# Tuning an antibody Fv against a PLAT domain-containing protein

The starting design was an antibody Fv that lay across the β-strands of its target, a PLAT domain-containing protein, and reached into the adjoining loops.

Target sequence: VLVPVKYEVIVVTGSQKGSGTDANVHITIFGVNGDSGKRRLKQKFRNLFERGSTDRFYLEILELGELKKVWIEHDSSGISPGWLVERVEITNSATGITTNFPCGKWLDKNKGDQLTWRELFPRS

Starting design: VH: QVQLVQSGAEVKKPGASVKVSCKAFGYTFTDDQIHWVRQAPGQGLEWVGWIATEDDWANYAQKFQGRVTMTRDTSISTAYMELSRLRSDDTAVYYCARDTLGRYSPNVLEYWGQGTMVTVSS VL: DIQMTQSPSSVSASVGDRVTIACRASQSVGNYFNWYQQRPGKAPQLLIYAASYLQSGVPSRFSGSGSGTDFTLTINSLQPEDFATYYCQQKLNYPWTFGGGTKLEIK

Modelled complex:
Amino acid sequence: VLVPVKYEVIVVTGSQKGSGTDANVHITIFGVNGDSGKRRLKQKFRNLFERGSTDRFYLEILELGELKKVWIEHDSSGISPGWLVERVEITNSATGITTNFPCGKWLDKNKGDQLTWRELFPRS
Amino acid sequence: QVQLVQSGAEVKKPGASVKVSCKAFGYTFTDDQIHWVRQAPGQGLEWVGWIATEDDWANYAQKFQGRVTMTRDTSISTAYMELSRLRSDDTAVYYCARDTLGRYSPNVLEYWGQGTMVTVSS
Amino acid sequence: DIQMTQSPSSVSASVGDRVTIACRASQSVGNYFNWYQQRPGKAPQLLIYAASYLQSGVPSRFSGSGSGTDFTLTINSLQPEDFATYYCQQKLNYPWTFGGGTKLEIK
């Protein structure tokens, strides 16, 4: 029986002008034992995903094992939805294993490949 | 400015418990984890564990599992570490440290308390 | 557990010297790696994070290099306040582990 684990999700937004987003942001985390399902990244009383920010979230997810990839996305809602994601870092708080998911790309309907989602893979 | 202030030195007998406090100033206490690190006299640093200050979830190094309890009181911005069934080899300086979110390296022990000497003697 | 092996365990040097301290991880830790300075009777202080970034307020004579398993702390032109013990630390996996320390003493 798999046990729920707090995963610490850290999202780093780019520092160049216009990098932040007002859109609703979701993440899906994939490991060898399954996936998290689509999870909203939200905190009360905080301005999230601002230019240059580092934001930390705790998600309670059944143990995923070794992490394989993440899907990070936004819904292009709000006034300024484009988003430059520098990277995502995920720590299994029970084991302390941290996995880095570099991005360095825009999630913006009007920039680059015009995607509002990214499939990110580990790099150590 | 950020500061962590720890409770004073303790002298305990084997078998007793000790509870060390760490009061935070100059930042929003619930934003960051508090880690505990100890250092036996003349020895290196040993990580004990951490507590999420937003709730009471904690993680302990295996070595201390079952003997350490970390708690916090958000109303006074204070974290606690309690170590039970003390032995002479628990004699050490116990430090608290704030885990901060840096752009290039989140989860960094940037700010440390002054340390609390716990002496366990028979 | 990831073992962190520091060398040398101690070094004697004079003001103005250049000193290099090594740290090796038992498995790759990427850049999830820090250096700390501890002066006698004081708490450790963060010097370098992410292997190579200087913490705010740390003099430029300090530098860090390496990634993966092999890391180096270099101090150029030693000053009297640099005589302390230096610890490396990995933060990739729990338990977070520190090297055994390198004590830098005045010659």

Every structure and binding outcome here came from computation, not measurement. Residues are numbered sequentially along each chain rather than by an antibody scheme.

VH supplied the salt bridges: its Asp31 paired with target Arg46, its Asp32 and Asp99 with target Arg56, its Asp55 with target Lys6, and its Arg103 with target Glu86. VL rested on the target's stretch from Glu89 to Thr98, using tyrosine packing and backbone hydrogen bonds. Each round mutated the best design so far, called the parent, and was compared with it.

## Round 1: VL Y32Q

VL Tyr32, in CDR-L1, lay against target Glu89 and Thr98. For binding to the target, Y32Q was predicted to be very harmful. The variant could not be placed with confidence, so its contacts were unknown. Glutamine probably could not replace the ring's broad packing surface, and the tyrosine stayed.

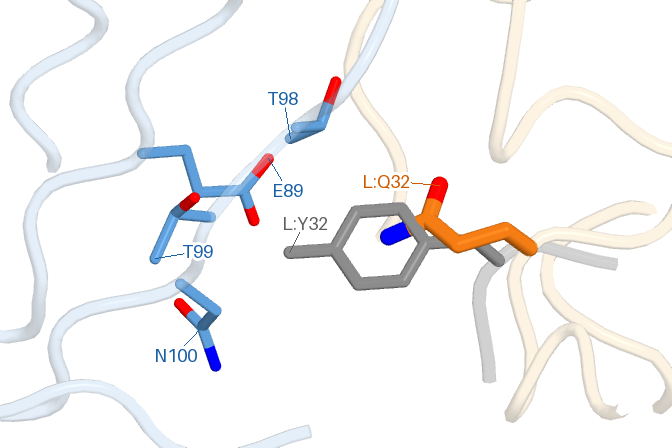
VL Y32Q near target Glu89 and Thr98, with the old side chain in gray, the new one in orange and target residues in blue. These views use one predicted model apiece and draw its polar contacts as dashes; the description keeps to bonds found in a majority of the models.

## Round 2: VH D32Y

VH Asp32, in CDR-H1, formed a salt bridge with target Arg56. The prediction for D32Y: a better binder, which became the parent. The tyrosine only grazed that arginine, and VH Arg103 lost its hydrogen bond to the backbone of target Gly52, so the contacts did not explain the gain. The acid may have been dispensable because VH Asp99 also paired with target Arg56.

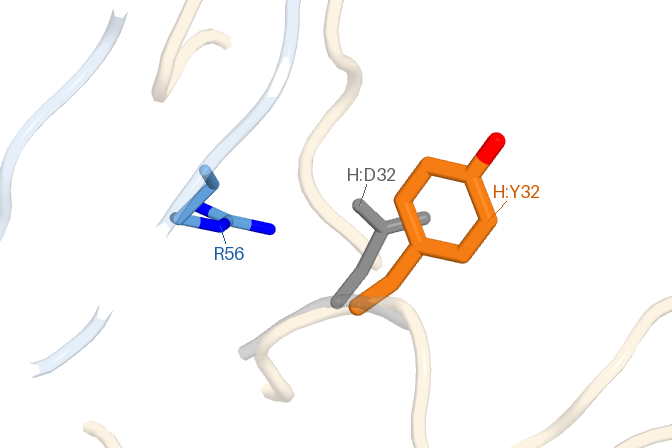
VH D32Y beside target Arg56.

## Round 3: VH Y32I

Isoleucine next replaced VH Tyr32, which had only slight contact with target Arg56. Engineered into the parent, Y32I was predicted to loosen binding sharply and was dropped. No reliable pose emerged. Since both aspartate and tyrosine fared better, isoleucine's β-branched shape may have distorted the loop.

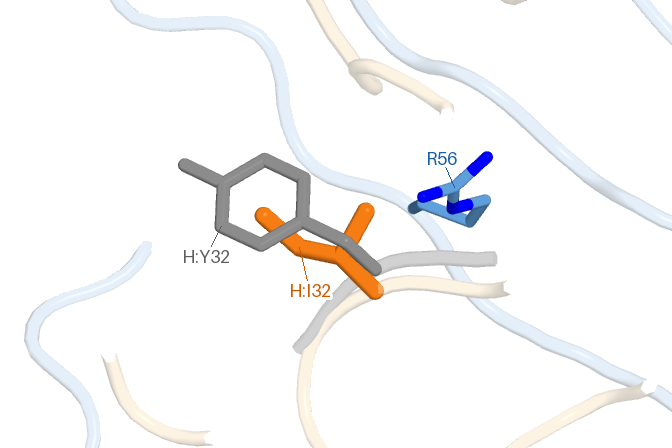
VH Y32I overlaid on the parent's pose, with target Arg56.

## Round 4: VH R103Y and VL N93R

VH Arg103, in CDR-H3, packed against target Val12, paired with target Glu86 and hydrogen-bonded through its backbone to target Arg87. VL Asn93, in CDR-L3, brushed target Gly96 and Ile97. In the modelled complex, R103Y with N93R was a strongly affinity-reducing change, and the parent stood. The variant had no dependable pose. Losing the salt bridge was a plausible cause, though this round could not separate the mutations.

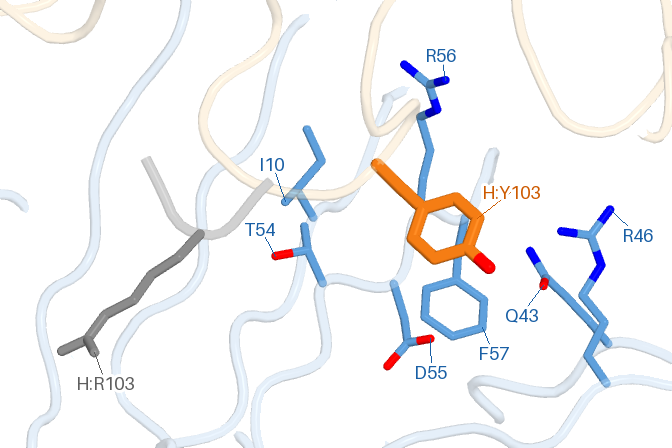
VH R103Y overlaid on the parent's pose, with target Ile10, Arg46, Thr54 and Arg56.

## Round 5: VH A52V and VH Y104N

VH Ala52, in CDR-H2, sat against target Tyr58, while VH Tyr104, in CDR-H3, skimmed target Glu86 and Arg87. For predicted binding, A52V with Y104N was inconsequential, and neither was kept.

The valine still met target Tyr58, and the asparagine just reached target Arg87. VH Gln33 lost its hydrogen bond to target Glu8 but gained packing on target Tyr58, and VH Arg103 regained its bond to target Gly52. These small shifts may have balanced out.

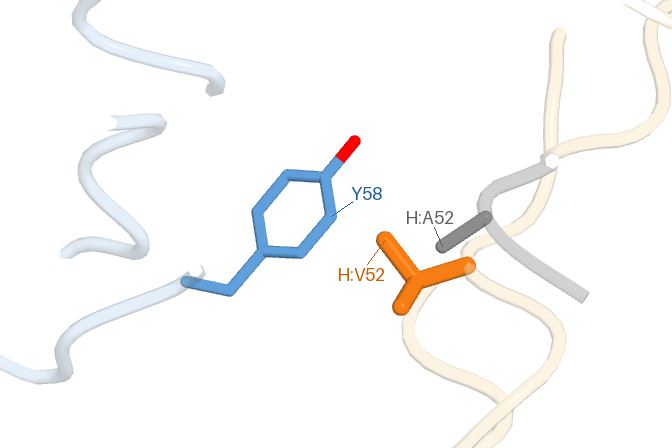
VH A52V beside target Tyr58.

## Round 6: VH W57E and VH R103K

VH Trp57, in CDR-H2, covered target Lys6 and Ser93, and VH Arg103 engaged target Val12, Glu86 and Arg87. The computed result for W57E with R103K: a much worse binder, with no trustworthy pose. Both were discarded. Glutamate removed a large aromatic surface, while lysine kept arginine's charge without its flat, hydrogen-bonding guanidinium group. Either could have been responsible.

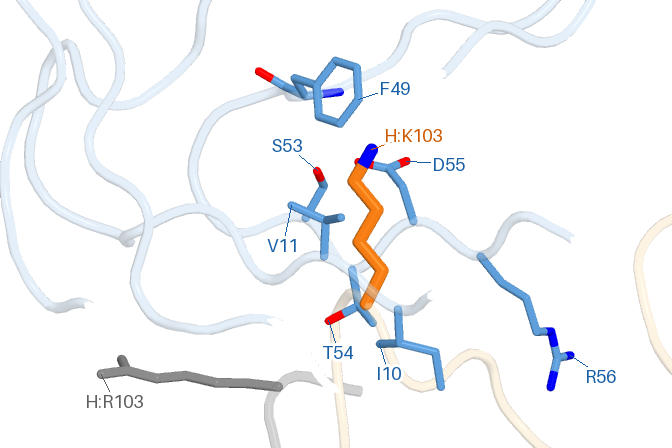
VH R103K overlaid on the parent's pose, with target Ile10, Ser53, Thr54 and Arg56.

## Round 7: VH G102Y and VL N93R

VH Gly102, in CDR-H3, lightly touched target Thr54, as VL Asn93 did target Gly96 and Ile97. Built into the parent, G102Y and N93R tightened predicted binding, and both were carried forward.

The new arginine packed against target Ile97, the tyrosine still only grazed target Thr54, and VH Pro106 picked up packing on target Glu89. The longer VL side chain may have added useful surface, or replacing glycine may have steadied CDR-H3. Neither mutation could be credited alone.

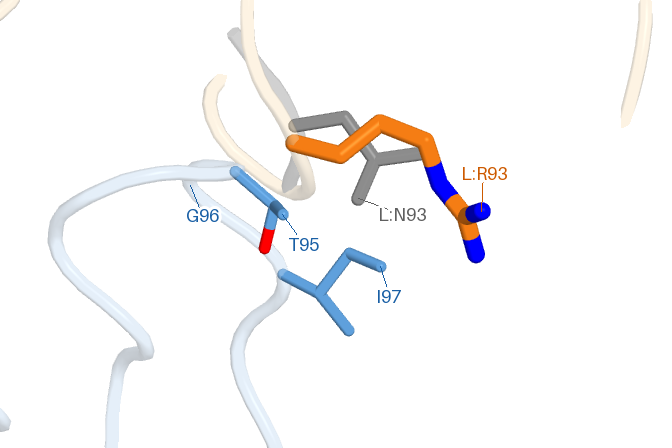
VL N93R with target Thr95, Gly96 and Ile97.

## Round 8: VL R93Q

VL Arg93 now rested on target Ile97. In the modelled complex, R93Q was an affinity-neutral change, so arginine stayed. Glutamine packed against the same isoleucine, suggesting that this contact needed some reach but no positive charge.

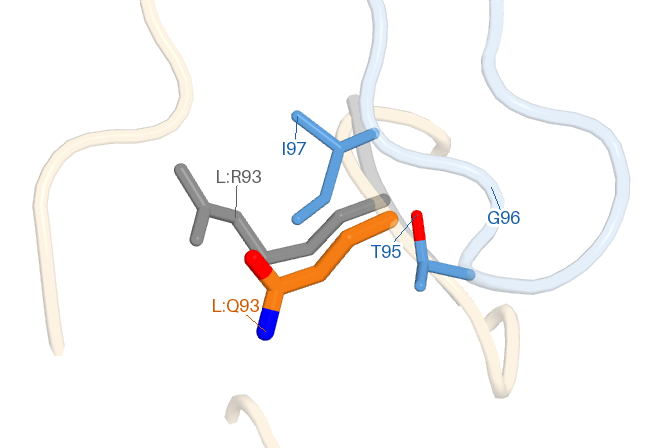
VL R93Q with target Thr95, Gly96 and Ile97.

## Round 9: VH Y104F

VH Tyr104 made glancing contact with target Glu86 and Arg87. For binding, Y104F was predicted to matter little, and it was not adopted. Phenylalanine still brushed target Arg87. Together with the earlier asparagine variant, this suggested a peripheral position where neither hydroxyl nor ring contributed much.

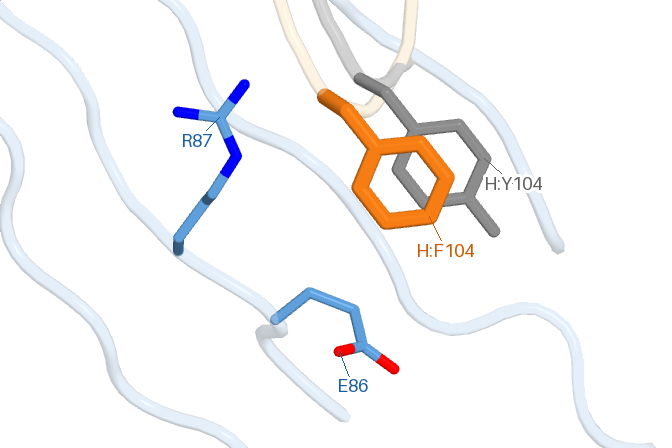
VH Y104F near target Glu86 and Arg87.

## Round 10: VH D99I and VH R103L

VH Asp99, in CDR-H3, paired with target Arg56 but sat near the like-charged target Glu8. VH Arg103 held target Val12, Glu86 and Arg87, and hydrogen-bonded to the target backbone at Thr13 and Gly52. The prediction for D99I with R103L: a far worse binder, leaving the parent unchanged.

No convincing pose was found. Both aliphatic replacements removed salt-bridging groups, which probably outweighed any relief of repulsion, though their separate costs were unknown.

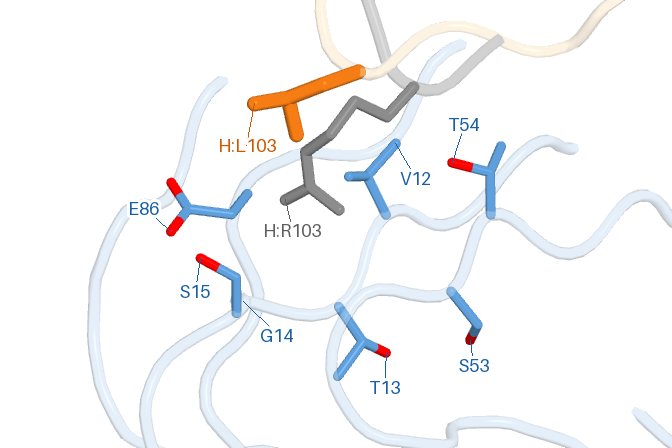
VH R103L with target Val12, Thr13 and Glu86.

## Round 11: VH D55E

VH Asp55, in CDR-H2, formed a salt bridge with target Lys6. Introduced into the parent, D55E was predicted to tighten binding, and this variant became the new parent.

Glutamate kept the bridge. VH Trp57 gained packing on target Tyr58, as did VL Leu92 on target Thr98. Meanwhile, VH Glu54 lost its packing on target Tyr58, and VH Asn59 lost its hydrogen bond to the backbone of target Ser93. The extra methylene may have let the loop settle differently while preserving the charge pair.

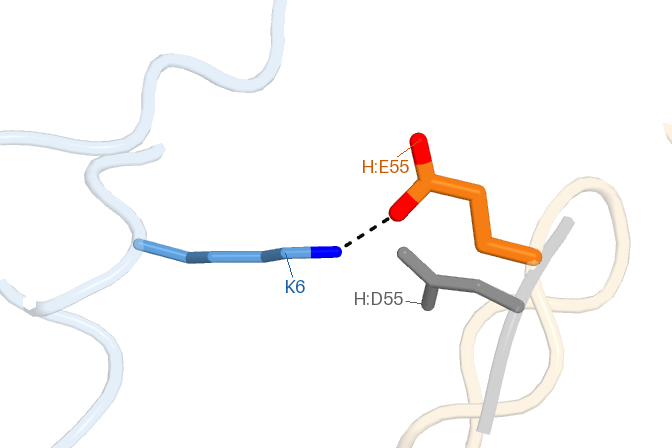
VH D55E beside target Lys6.

## Round 12: VH W57Y and VL L92K

VH Trp57 lay against target Lys6, Tyr58 and Ser93. VL Leu92, in CDR-L3, met target Thr98 through packing and a backbone-to-backbone hydrogen bond. In the computed complex, W57Y with L92K was affinity-neutral, and neither was retained.

The tyrosine kept target Lys6 and Ser93 but lost target Tyr58. The lysine preserved the backbone pairing and traded packing for a further hydrogen bond to the backbone of target Thr98. VH Asn59 also recovered its bond to target Ser93, so polar gains may have offset the lost packing.

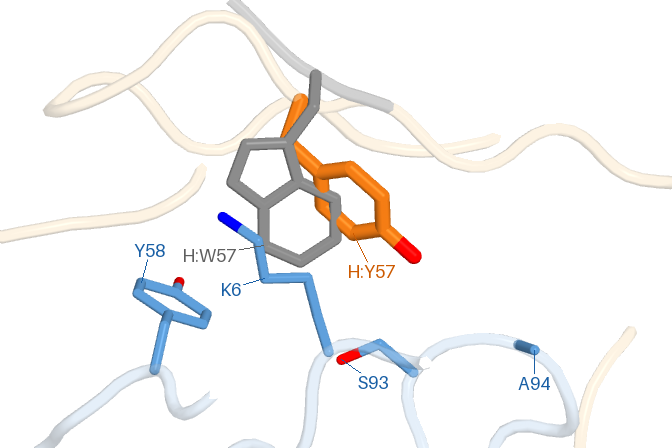
VH W57Y with target Lys6, Tyr58 and Ser93.

## Round 13: VH R103V and VH P106Y

VH Arg103 linked target Glu86 with the region around target Val12, while VH Pro106, also in CDR-H3, nestled against target Ile10 and Glu89. For predicted binding, R103V with P106Y was severely harmful, and the pair was rejected. The Fv could not be positioned reliably. Valine lacked arginine's reach and charge, and tyrosine may have crowded the proline's site or reshaped the loop.

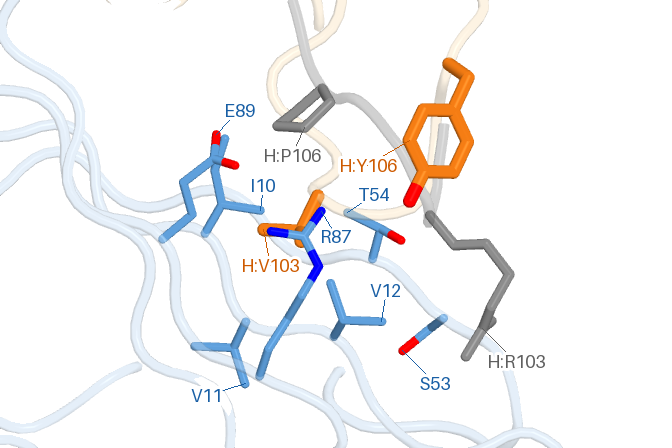
VH R103V and P106Y overlaid on the parent's pose, with target Ile10, Val12, Arg87 and Glu89.

## Round 14: VH R103Y

This mutation replaced only VH Arg103, with its salt bridge to target Glu86 and bonds to the target backbone at Thr13 and Gly52. The prediction for R103Y: a much worse binder, so arginine stayed.

The pose was again uncertain, but here the loss traced to one position. Every variant lacking this arginine fared badly, probably because no replacement combined its length, charge and hydrogen-bond donors.

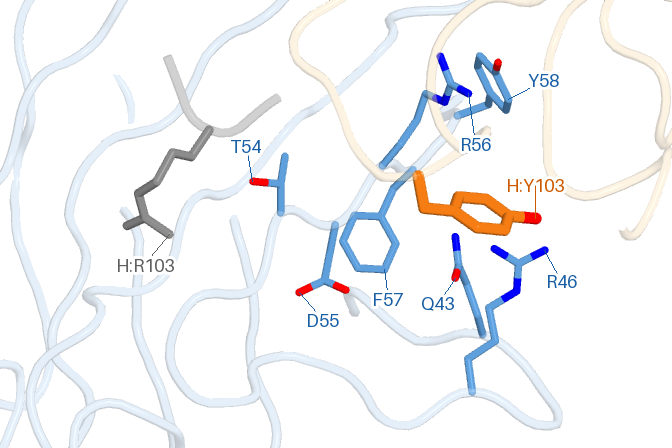
VH R103Y overlaid on the parent's pose, with target Arg46, Thr54, Arg56 and Tyr58.

## Round 15: VH D31E

VH Asp31, in CDR-H1, paired with target Arg46 and hydrogen-bonded through its backbone to target Arg56. Engineered into the parent, D31E preserved predicted binding and was not taken up. The backbone bond survived, but the salt bridge disappeared, as did the packing of VL Leu92 on target Thr98. That charge pair probably contributed little.

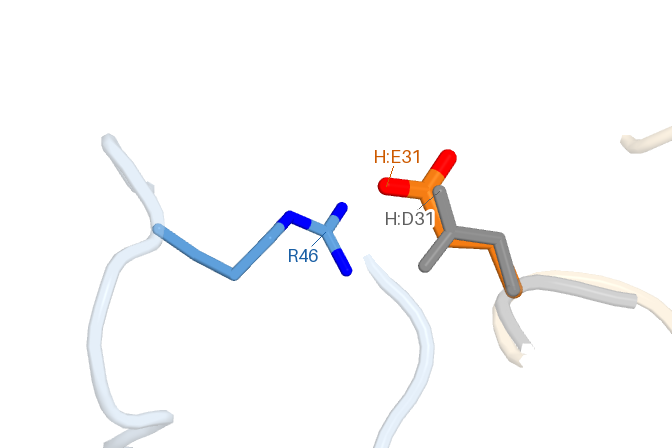
VH D31E near target Arg46.

## The design with VH D32Y, D55E and G102Y, and VL N93R

The best design came from round 11. It was predicted to bind far better than the start, with moderate confidence in its modelled interface.

Final design: VH: QVQLVQSGAEVKKPGASVKVSCKAFGYTFTDYQIHWVRQAPGQGLEWVGWIATEEDWANYAQKFQGRVTMTRDTSISTAYMELSRLRSDDTAVYYCARDTLYRYSPNVLEYWGQGTMVTVSS VL: DIQMTQSPSSVSASVGDRVTIACRASQSVGNYFNWYQQRPGKAPQLLIYAASYLQSGVPSRFSGSGSGTDFTLTINSLQPEDFATYYCQQKLRYPWTFGGGTKLEIK

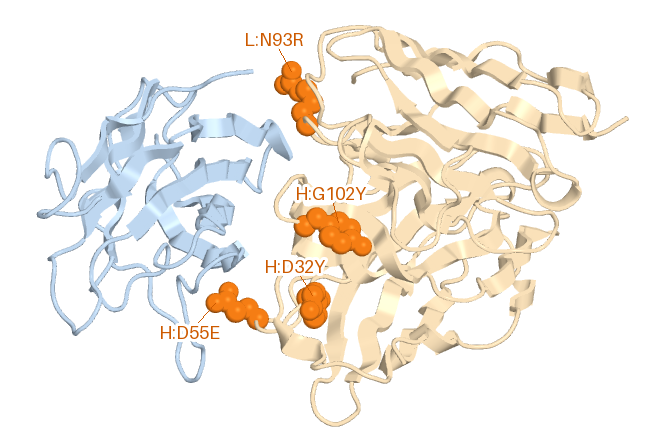
The final complex, with the target in pale blue, the binder in pale orange and side chains that differ from the start as orange spheres.

## What this target wants from a binder

The predictions most clearly favored arginine at VH 103, reaching target Glu86 and nearby backbone, and tyrosine at VL 32, covering target Glu89 and Thr98. They also preferred tyrosine at VH 32 despite its slight contact, and glutamate over aspartate at VH 55, opposite target Lys6.

Less directly, they supported an aromatic ring at VH 57, aspartate at VH 99 facing target Arg56, and proline at VH 106, all tested only in pairs. Tyrosine at VH 102 did well alongside either arginine or glutamine at VL 93, which packed against target Ile97. VH 31, 52 and 104 and VL 92 tolerated the substitutions tried.

The predictions argued against replacing VH Arg103, putting glutamine at VL 32 or putting isoleucine at VH 32. They also suggested judging each salt bridge in context, since the one from VH Asp32 could go with a gain in predicted binding, and the one from VH Asp31 with little effect.